The target was an AraC family transcriptional regulator from Enterobacterales, an activator of the mar-sox-rob regulon.

Target sequence: MQKEIIISLTEWIDQNLGNNLSIDEVAAKSGYSKWHLQRMFRAMTRQTLGDYIRDRRLAKAAEALCVSQRPVFDIALQYGYESQQTFSRVFRRKFDLTPTAYRHSQRCRPVPAFSNVGSLS

Starting minibinder sequence: QSILELMKELVRAFEANNVRTKYDRLMLRPLRQQKRYLQRKAGEEPEDEDEEEGEEGGLEDDDFIETMQVVVEEYSNPEARRFARMIIRALRAQ

Predicted structure:
Amino acid sequence: MQKEIIISLTEWIDQNLGNNLSIDEVAAKSGYSKWHLQRMFRAMTRQTLGDYIRDRRLAKAAEALCVSQRPVFDIALQYGYESQQTFSRVFRRKFDLTPTAYRHSQRCRPVPAFSNVGSLS
Amino acid sequence: QSILELMKELVRAFEANNVRTKYDRLMLRPLRQQKRYLQRKAGEEPEDEDEEEGEEGGLEDDDFIETMQVVVEEYSNPEARRFARMIIRALRAQ
């Protein structure tokens, strides 16, 4: 019931993170008033809706750093940051590494199962 | 010359470019922010209207190098690419 609504809403949020998602848009999707939604979301998740959205954007940006070679500024703008400098500061606060360092760290690189990229000329 | 002076020349090269692609706009903002940061560290007053930031961070060196590499690889203006390569060398020599 309320738990199912919050689960469905979090899935929808994850699918819509790149659209400058606002609390008003989430409330409209849920069918609840903004104030009621925020109280219900915090009660069920122990996190404000705004903090949840921010954390999910950072997680998606970290994933994008690992799976692509796109410039850091491009990833920052995709996930709603005003500039690379803002993104880098927020990212380092969360992950304790710059985006560039994170991309090259062991946290991104699974052990290659079979391919040896260094064998290419 | 100094990294600040190279950065001033790089930004001038971008501002002189008549091409207004998505990349031009996306690159120019972080480049200007980094120039202003370097100006503050050197004791200069930025020309722009930007808000005063105390020790507001610029890019760390590894992010700065990555951004310069994007200029070298993606930007067509040869003067801008030359300045970006010089900045990379200066940053790596520290």

All structures and binding effects described here were predicted by computation, and none was measured.

The variant p.Pro30Asn/p.Glu66Tyr scored below the starting design, which remained the baseline. In binder helix 2, Asn30 kept proline's backbone hydrogen bond to target Gln85 and added contacts with target Phe73 and Gln84. In helix 3, Tyr66 reached target Pro71 and Arg103 but lost glutamate's hydrogen bond to the target Val72 backbone, a loss that may have outweighed the additions.

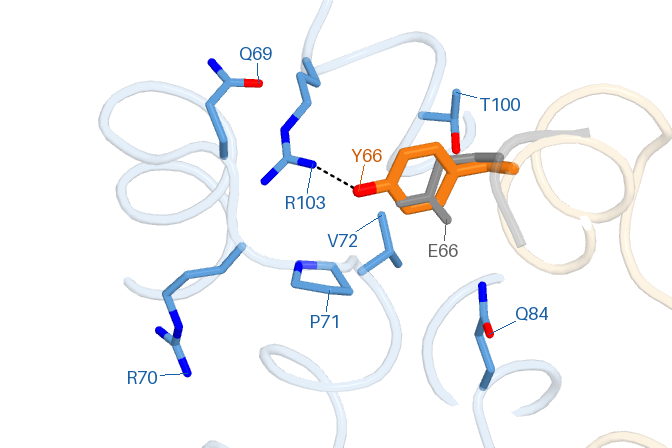
The p.Glu66Tyr site, with the old side chain gray, the new one orange, and target residues including Pro71, Val72 and Arg103 blue. Only one of the repeated predictions is pictured each time, with dashes for its possible hydrogen bonds; the description keeps to bonds found in a majority of the models.

Predicted affinity was far lower with p.Tyr23Val/p.Gln34Tyr. In binder helix 2, Tyr23 had rested against target Phe73, while Gln34 had only grazed target Gln85. The variant could not be placed reliably, so lost aromatic packing was only a possible cause.

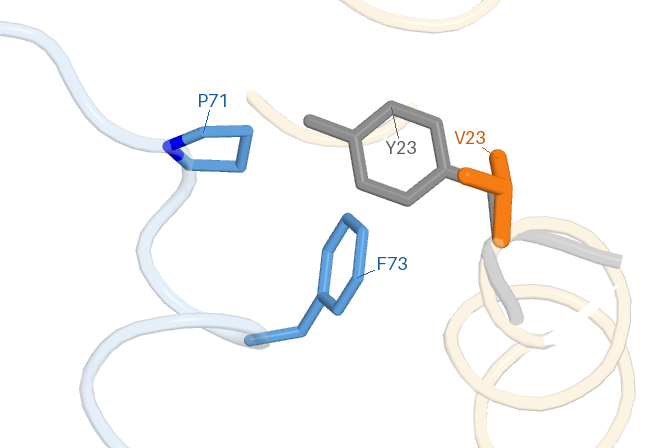
The p.Tyr23Val mutation overlaid on the baseline pose, near target Pro71 and Phe73.

The loop mutations p.Glu56Asp/p.Leu59His brought a large predicted loss. Binder Leu59 had lain against target Gln84 and Gln85, whereas Glu56 had scarcely reached target Arg89. This made the leucine replacement the likelier cause, though no dependable model of the complex emerged.

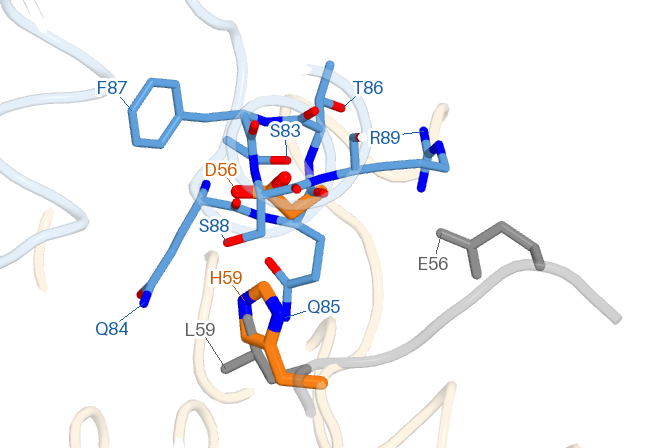
The p.Glu56Asp/p.Leu59His pair overlaid on the baseline pose, near target Gln84, Gln85 and Arg89.

In helix 3, p.Asp62Arg was predicted to impair binding. Binder Asp62 had hydrogen-bonded to target Thr98 and packed against it and Thr100. A long, positive side chain may have suited this spot poorly, but its placement was uncertain.

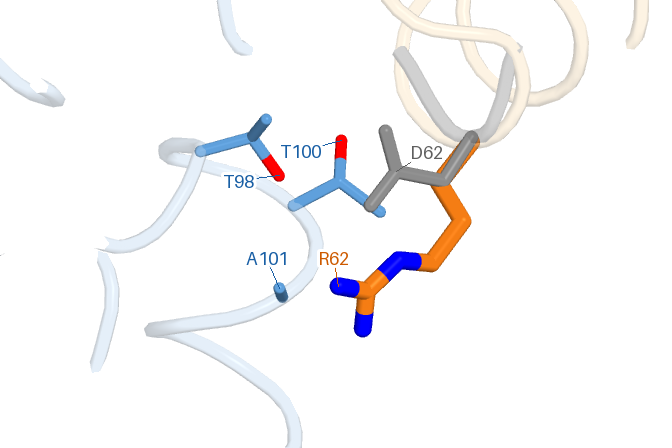
The p.Asp62Arg mutation overlaid on the baseline pose, near target Thr98, Thr100 and Ala101.

The pair p.Tyr23Met/p.Asp63Gly scored far below the baseline and gave no trustworthy pose. It removed both the binder ring that met target Phe73 and the carboxylate that hydrogen-bonded to target Ser88 and Thr100. Glycine can also destabilize a helix, so several explanations stayed open.

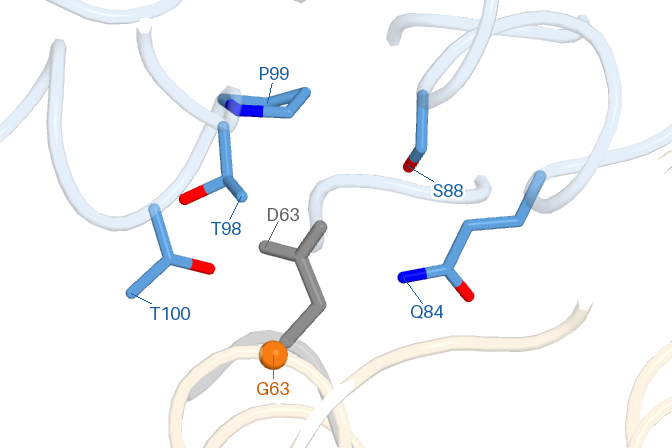
The p.Asp63Gly mutation overlaid on the baseline pose, near target Ser88, Thr98 and Thr100.

With p.Arg29Leu, predicted affinity was lower. Arg29, in binder helix 2, had donated a hydrogen bond to the backbone of target Glu82. A leucine side chain cannot do that, which may explain the result, although the new contacts were unresolved.

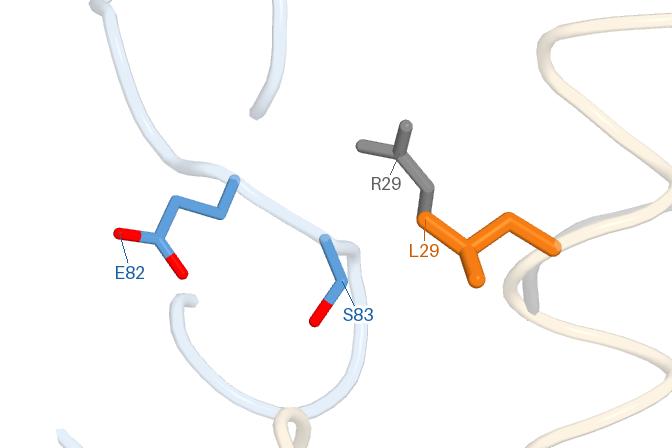
The p.Arg29Leu mutation overlaid on the baseline pose, near target Glu82 and Ser83.

The mutation p.Glu66Asp was predicted to improve binding and entered the baseline. The shorter acid kept both the packing against target Val72 and the hydrogen bond to its backbone. Elsewhere, binder Tyr23 gained a hydrogen bond to target Asp74, and binder Leu26 lost contact with target Phe73. Making the same bond with a less flexible side chain may have cost less entropy.

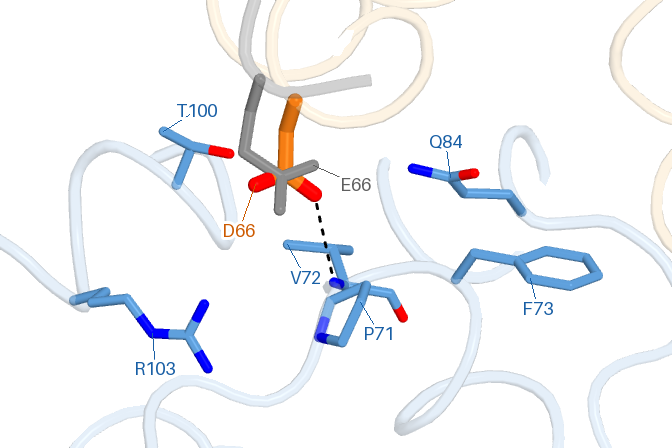
The p.Glu66Asp site with target Pro71, Val72 and Phe73.

A large predicted loss followed p.Leu59Tyr/p.Asp63Glu. Both binder side chains grew, one where leucine had fitted against target Gln84 and Gln85, the other where aspartate had bonded to target Ser88 and Thr100. Either might have been too large, but no reliable structure was available to check.

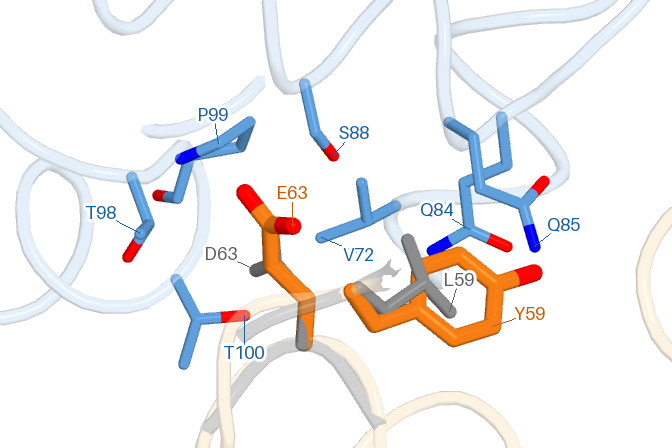
The p.Leu59Tyr/p.Asp63Glu pair overlaid on the baseline pose, near target Gln84, Gln85, Ser88 and Thr100.

The variant p.Arg29Gln/p.Asp62Asn was predicted to impair binding severely. In this baseline, binder Arg29 only brushed target Glu82, while binder Asp62 still engaged target Thr98 and Thr100. Both charges became neutral amides, and without a credible pose the size of the loss went unexplained.

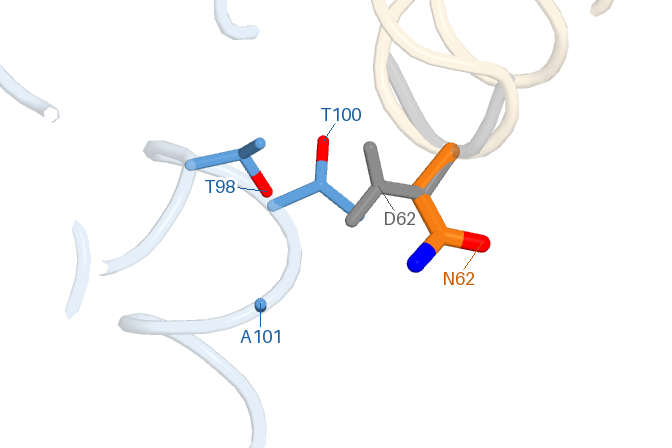
The p.Asp62Asn mutation overlaid on the baseline pose, near target Thr98, Thr100 and Ala101.

Predicted affinity was much lower for p.Leu26Ser/p.Glu60Ser. Binder Leu26 had made hydrophobic contact with target Leu77, and Glu60 in the binder loop had formed a salt bridge with target Arg92. Small, neutral serine probably replaced neither interaction, though the binding geometry remained unsettled.

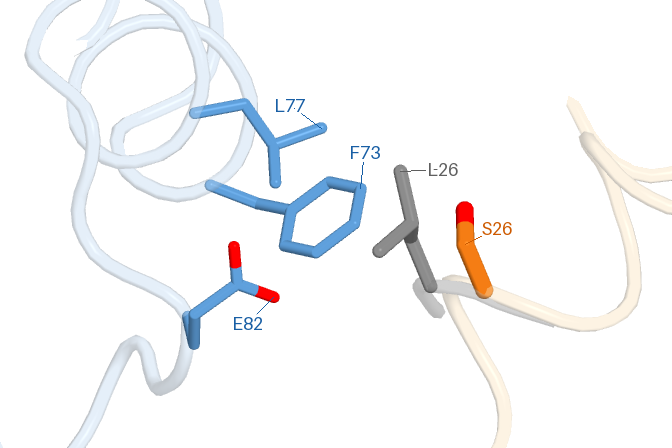
The p.Leu26Ser mutation overlaid on the baseline pose, near target Phe73, Leu77 and Glu82.

On its own, p.Pro30Asn gave a predicted gain and was carried forward with Asp66. Like proline in this baseline, asparagine touched target Phe73, but it exchanged a backbone hydrogen bond to target Gln85 for a side-chain bond to target Gln84. Binder Asp62 also gained a bond to the target Ala101 backbone. The result suggested that Tyr66 had been the liability in the earlier pairing, showing how one mutation can mask another.

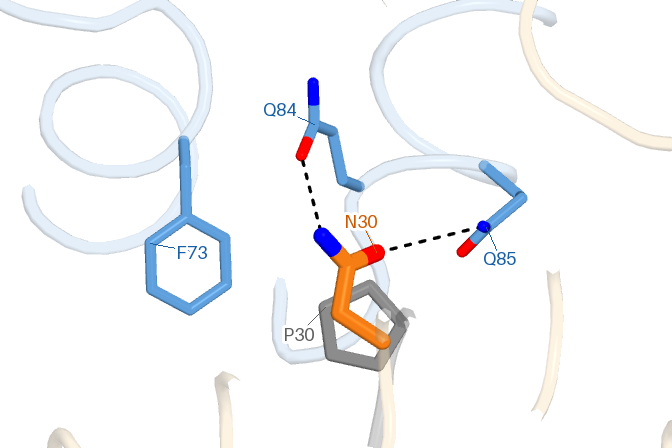
The p.Pro30Asn site with target Phe73, Gln84 and Gln85.

The combination p.Tyr23Arg/p.Gln33Tyr left predicted affinity about unchanged and was not kept. Binder Arg23 formed a salt bridge with target Asp74, replacing tyrosine's hydrogen bond there and its packing across target Phe73, Asp74 and Leu77. Binder Tyr33 stayed against target Gln85 but lost the bond to target Ser83. The new charge pair may have offset these losses.

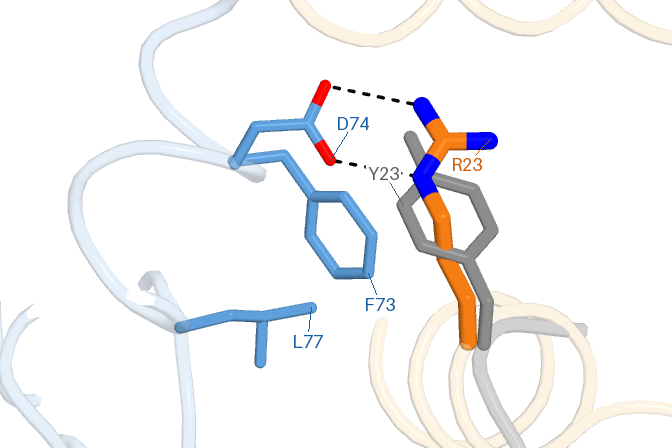
The p.Tyr23Arg site with target Phe73, Asp74 and Leu77.

The loop variant p.Leu59Thr scored below the baseline. Threonine still touched target Gln84 but no longer reached Gln85. New contacts from binder Gln34 and Asp63 apparently did not compensate for leucine's larger nonpolar surface.

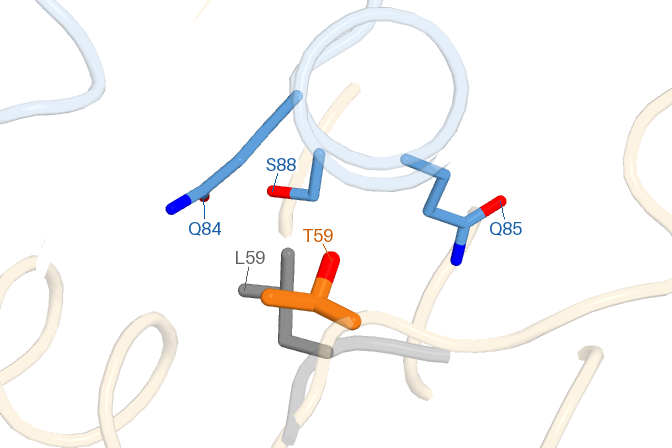
The p.Leu59Thr site with target Gln84, Gln85 and Ser88.

With p.Thr67Leu/p.Glu74Arg in helix 3, predicted affinity was higher, and both mutations joined the baseline. Binder Leu67 traded threonine's hydrogen bond to target Gln84 for packing against target Phe73. Binder Glu74 had made no lasting contact, whereas Arg74 formed a salt bridge with target Asp74. Binder Leu26, Arg29 and Asn30 also gained contacts with target Glu82, although Asn30 lost its side-chain bond to target Gln84. Either mutation could have driven the gain.

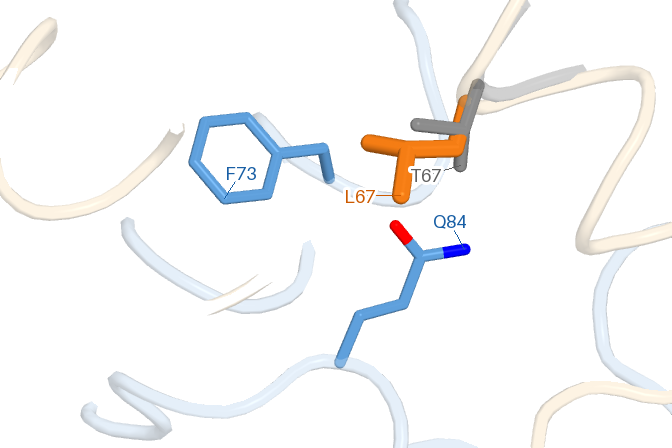
The p.Thr67Leu site with target Phe73 and Gln84.

Next, p.Leu67Ser scored about level with the baseline, so leucine stayed. Serine gave up the contact with target Phe73 and only skimmed target Gln84. Leucine's packing thus seemed dispensable, which pointed indirectly to binder Arg74 as the source of the preceding gain.

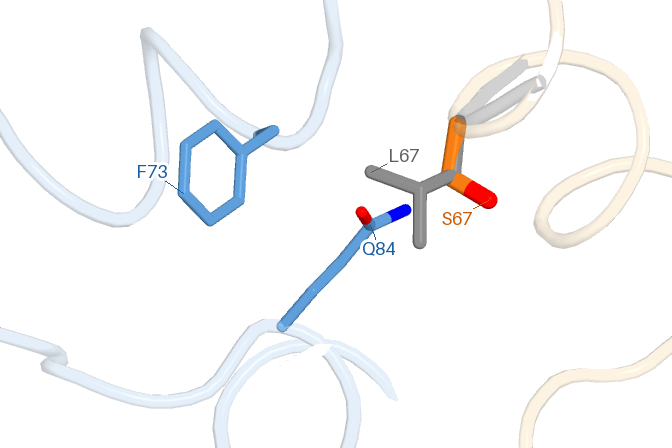
The p.Leu67Ser site with target Phe73 and Gln84.

The pair p.Leu26Val/p.Asp63Glu produced a predicted loss. Binder Val26 retained contact with target Leu77 and Glu82 and added Phe73. Binder Glu63 kept the hydrogen bond to target Ser88 but lost those to Thr100, and neighbouring binder Asp62 let go of target Thr98. The longer acid plausibly disturbed this network, although it was not tested alone.

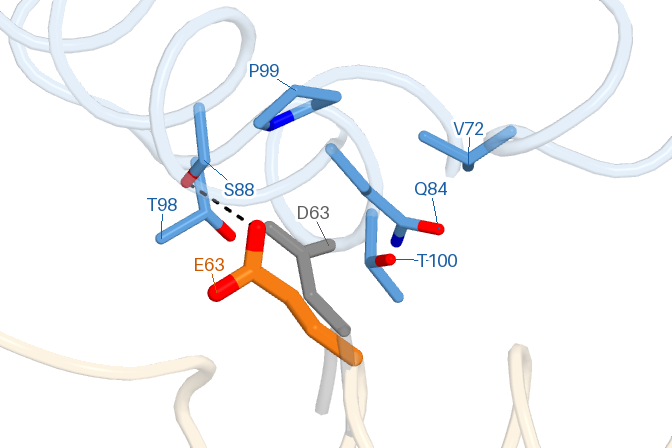
The p.Asp63Glu site with target Ser88, Thr98 and Thr100.

Predicted binding was essentially unaffected by p.Asp62Tyr, which was not adopted. Tyrosine leaned on target Thr100 without aspartate's hydrogen bonds to target Thr98 and Ala101. Binder Asp63 picked up a bond to target Thr98, perhaps making up the difference.

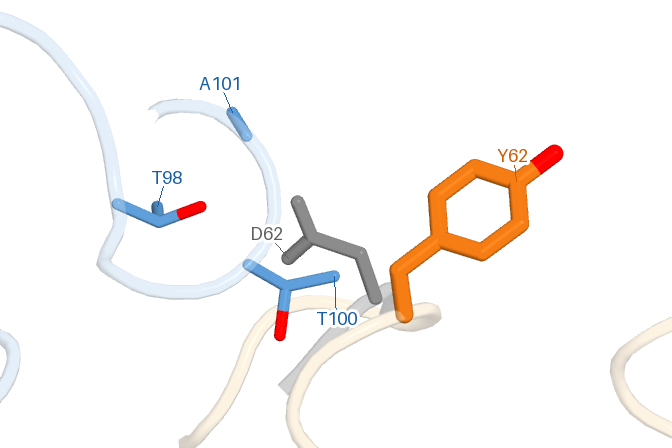
The p.Asp62Tyr site with target Thr98, Thr100 and Ala101.

The variant p.Gln33Met/p.Leu59Phe scored far below the baseline. Binder Met33 lay against target Ser83 and Gln85, where glutamine had made hydrogen bonds, and binder Phe59 met target Gln84 and Gln85 as leucine had. These contacts did not readily explain so large a drop.

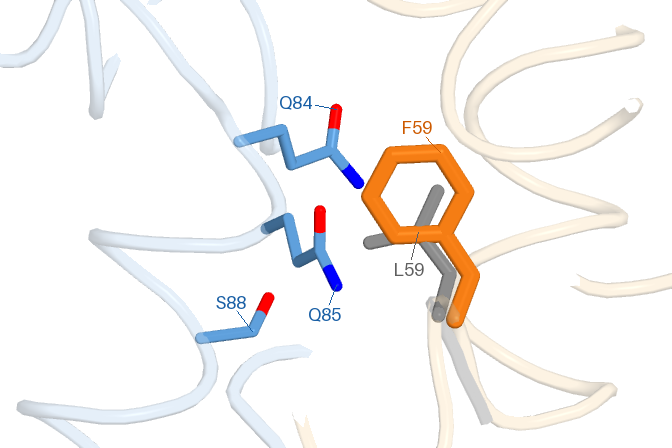
The p.Leu59Phe site with target Gln84, Gln85 and Ser88.

With p.Gln33Asn, predicted affinity was about the same, and the baseline stood. The shorter amide lost the hydrogen bonds to target Ser83 and Gln85 and hardly reached either. Those bonds therefore seemed to matter little, casting more suspicion on Phe59 in the previous variant.

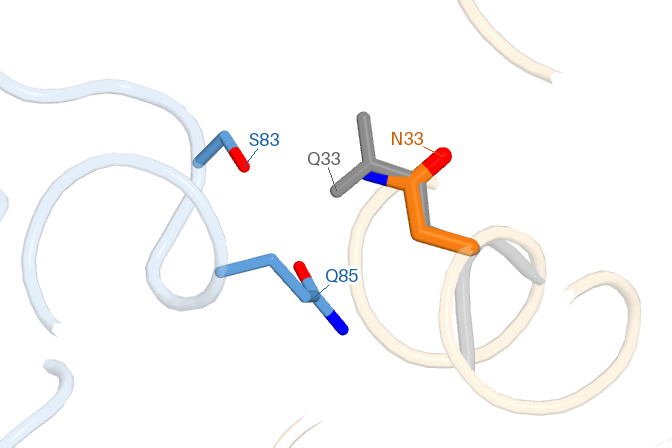
The p.Gln33Asn site with target Ser83 and Gln85.

The best design overall carried p.Pro30Asn/p.Glu66Asp/p.Thr67Leu/p.Glu74Arg. It scored far above the start, and its interface was predicted with confidence.

Final sequence: QSILELMKELVRAFEANNVRTKYDRLMLRNLRQQKRYLQRKAGEEPEDEDEEEGEEGGLEDDDFIDLMQVVVERYSNPEARRFARMIIRALRAQ

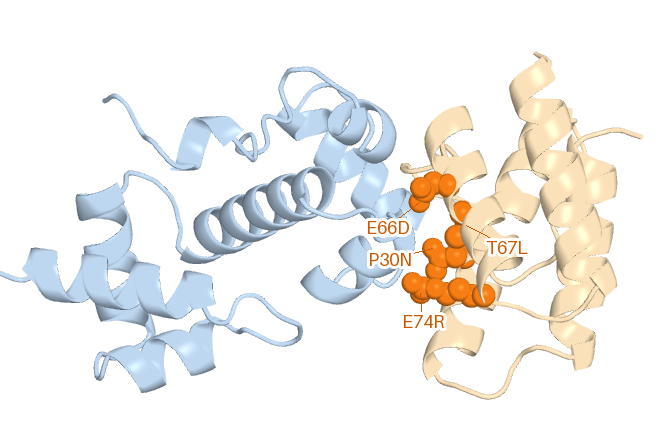
The final complex, with the target pale blue, the binder pale orange, and side chains that differ from the start as orange spheres.

Against this target, the predictions favored short polar side chains at key binder positions: Asn30 beside target Phe73 and Gln84, Asp66 at the target Val72 backbone and, judging from paired mutations, Asp63 at target Ser88 and Thr100. They also favored a medium-sized aliphatic residue, Leu59, against target Gln84 and Gln85. In the best model, binder Tyr23, Leu26 and Met27 covered the hydrophobic patch of target Phe73 and Leu77. Complementary charges completed the interface, with binder Arg29, Glu60 and Arg74 meeting target Glu82, Arg92 and Asp74, respectively.

Binder positions 33 and 67 allowed some variation, and position 62 accepted tyrosine. The predictions argued against arginine at 62, leucine at 29 and, most consistently, any replacement of Leu59 or Asp63, since every variant that altered either scored below its baseline.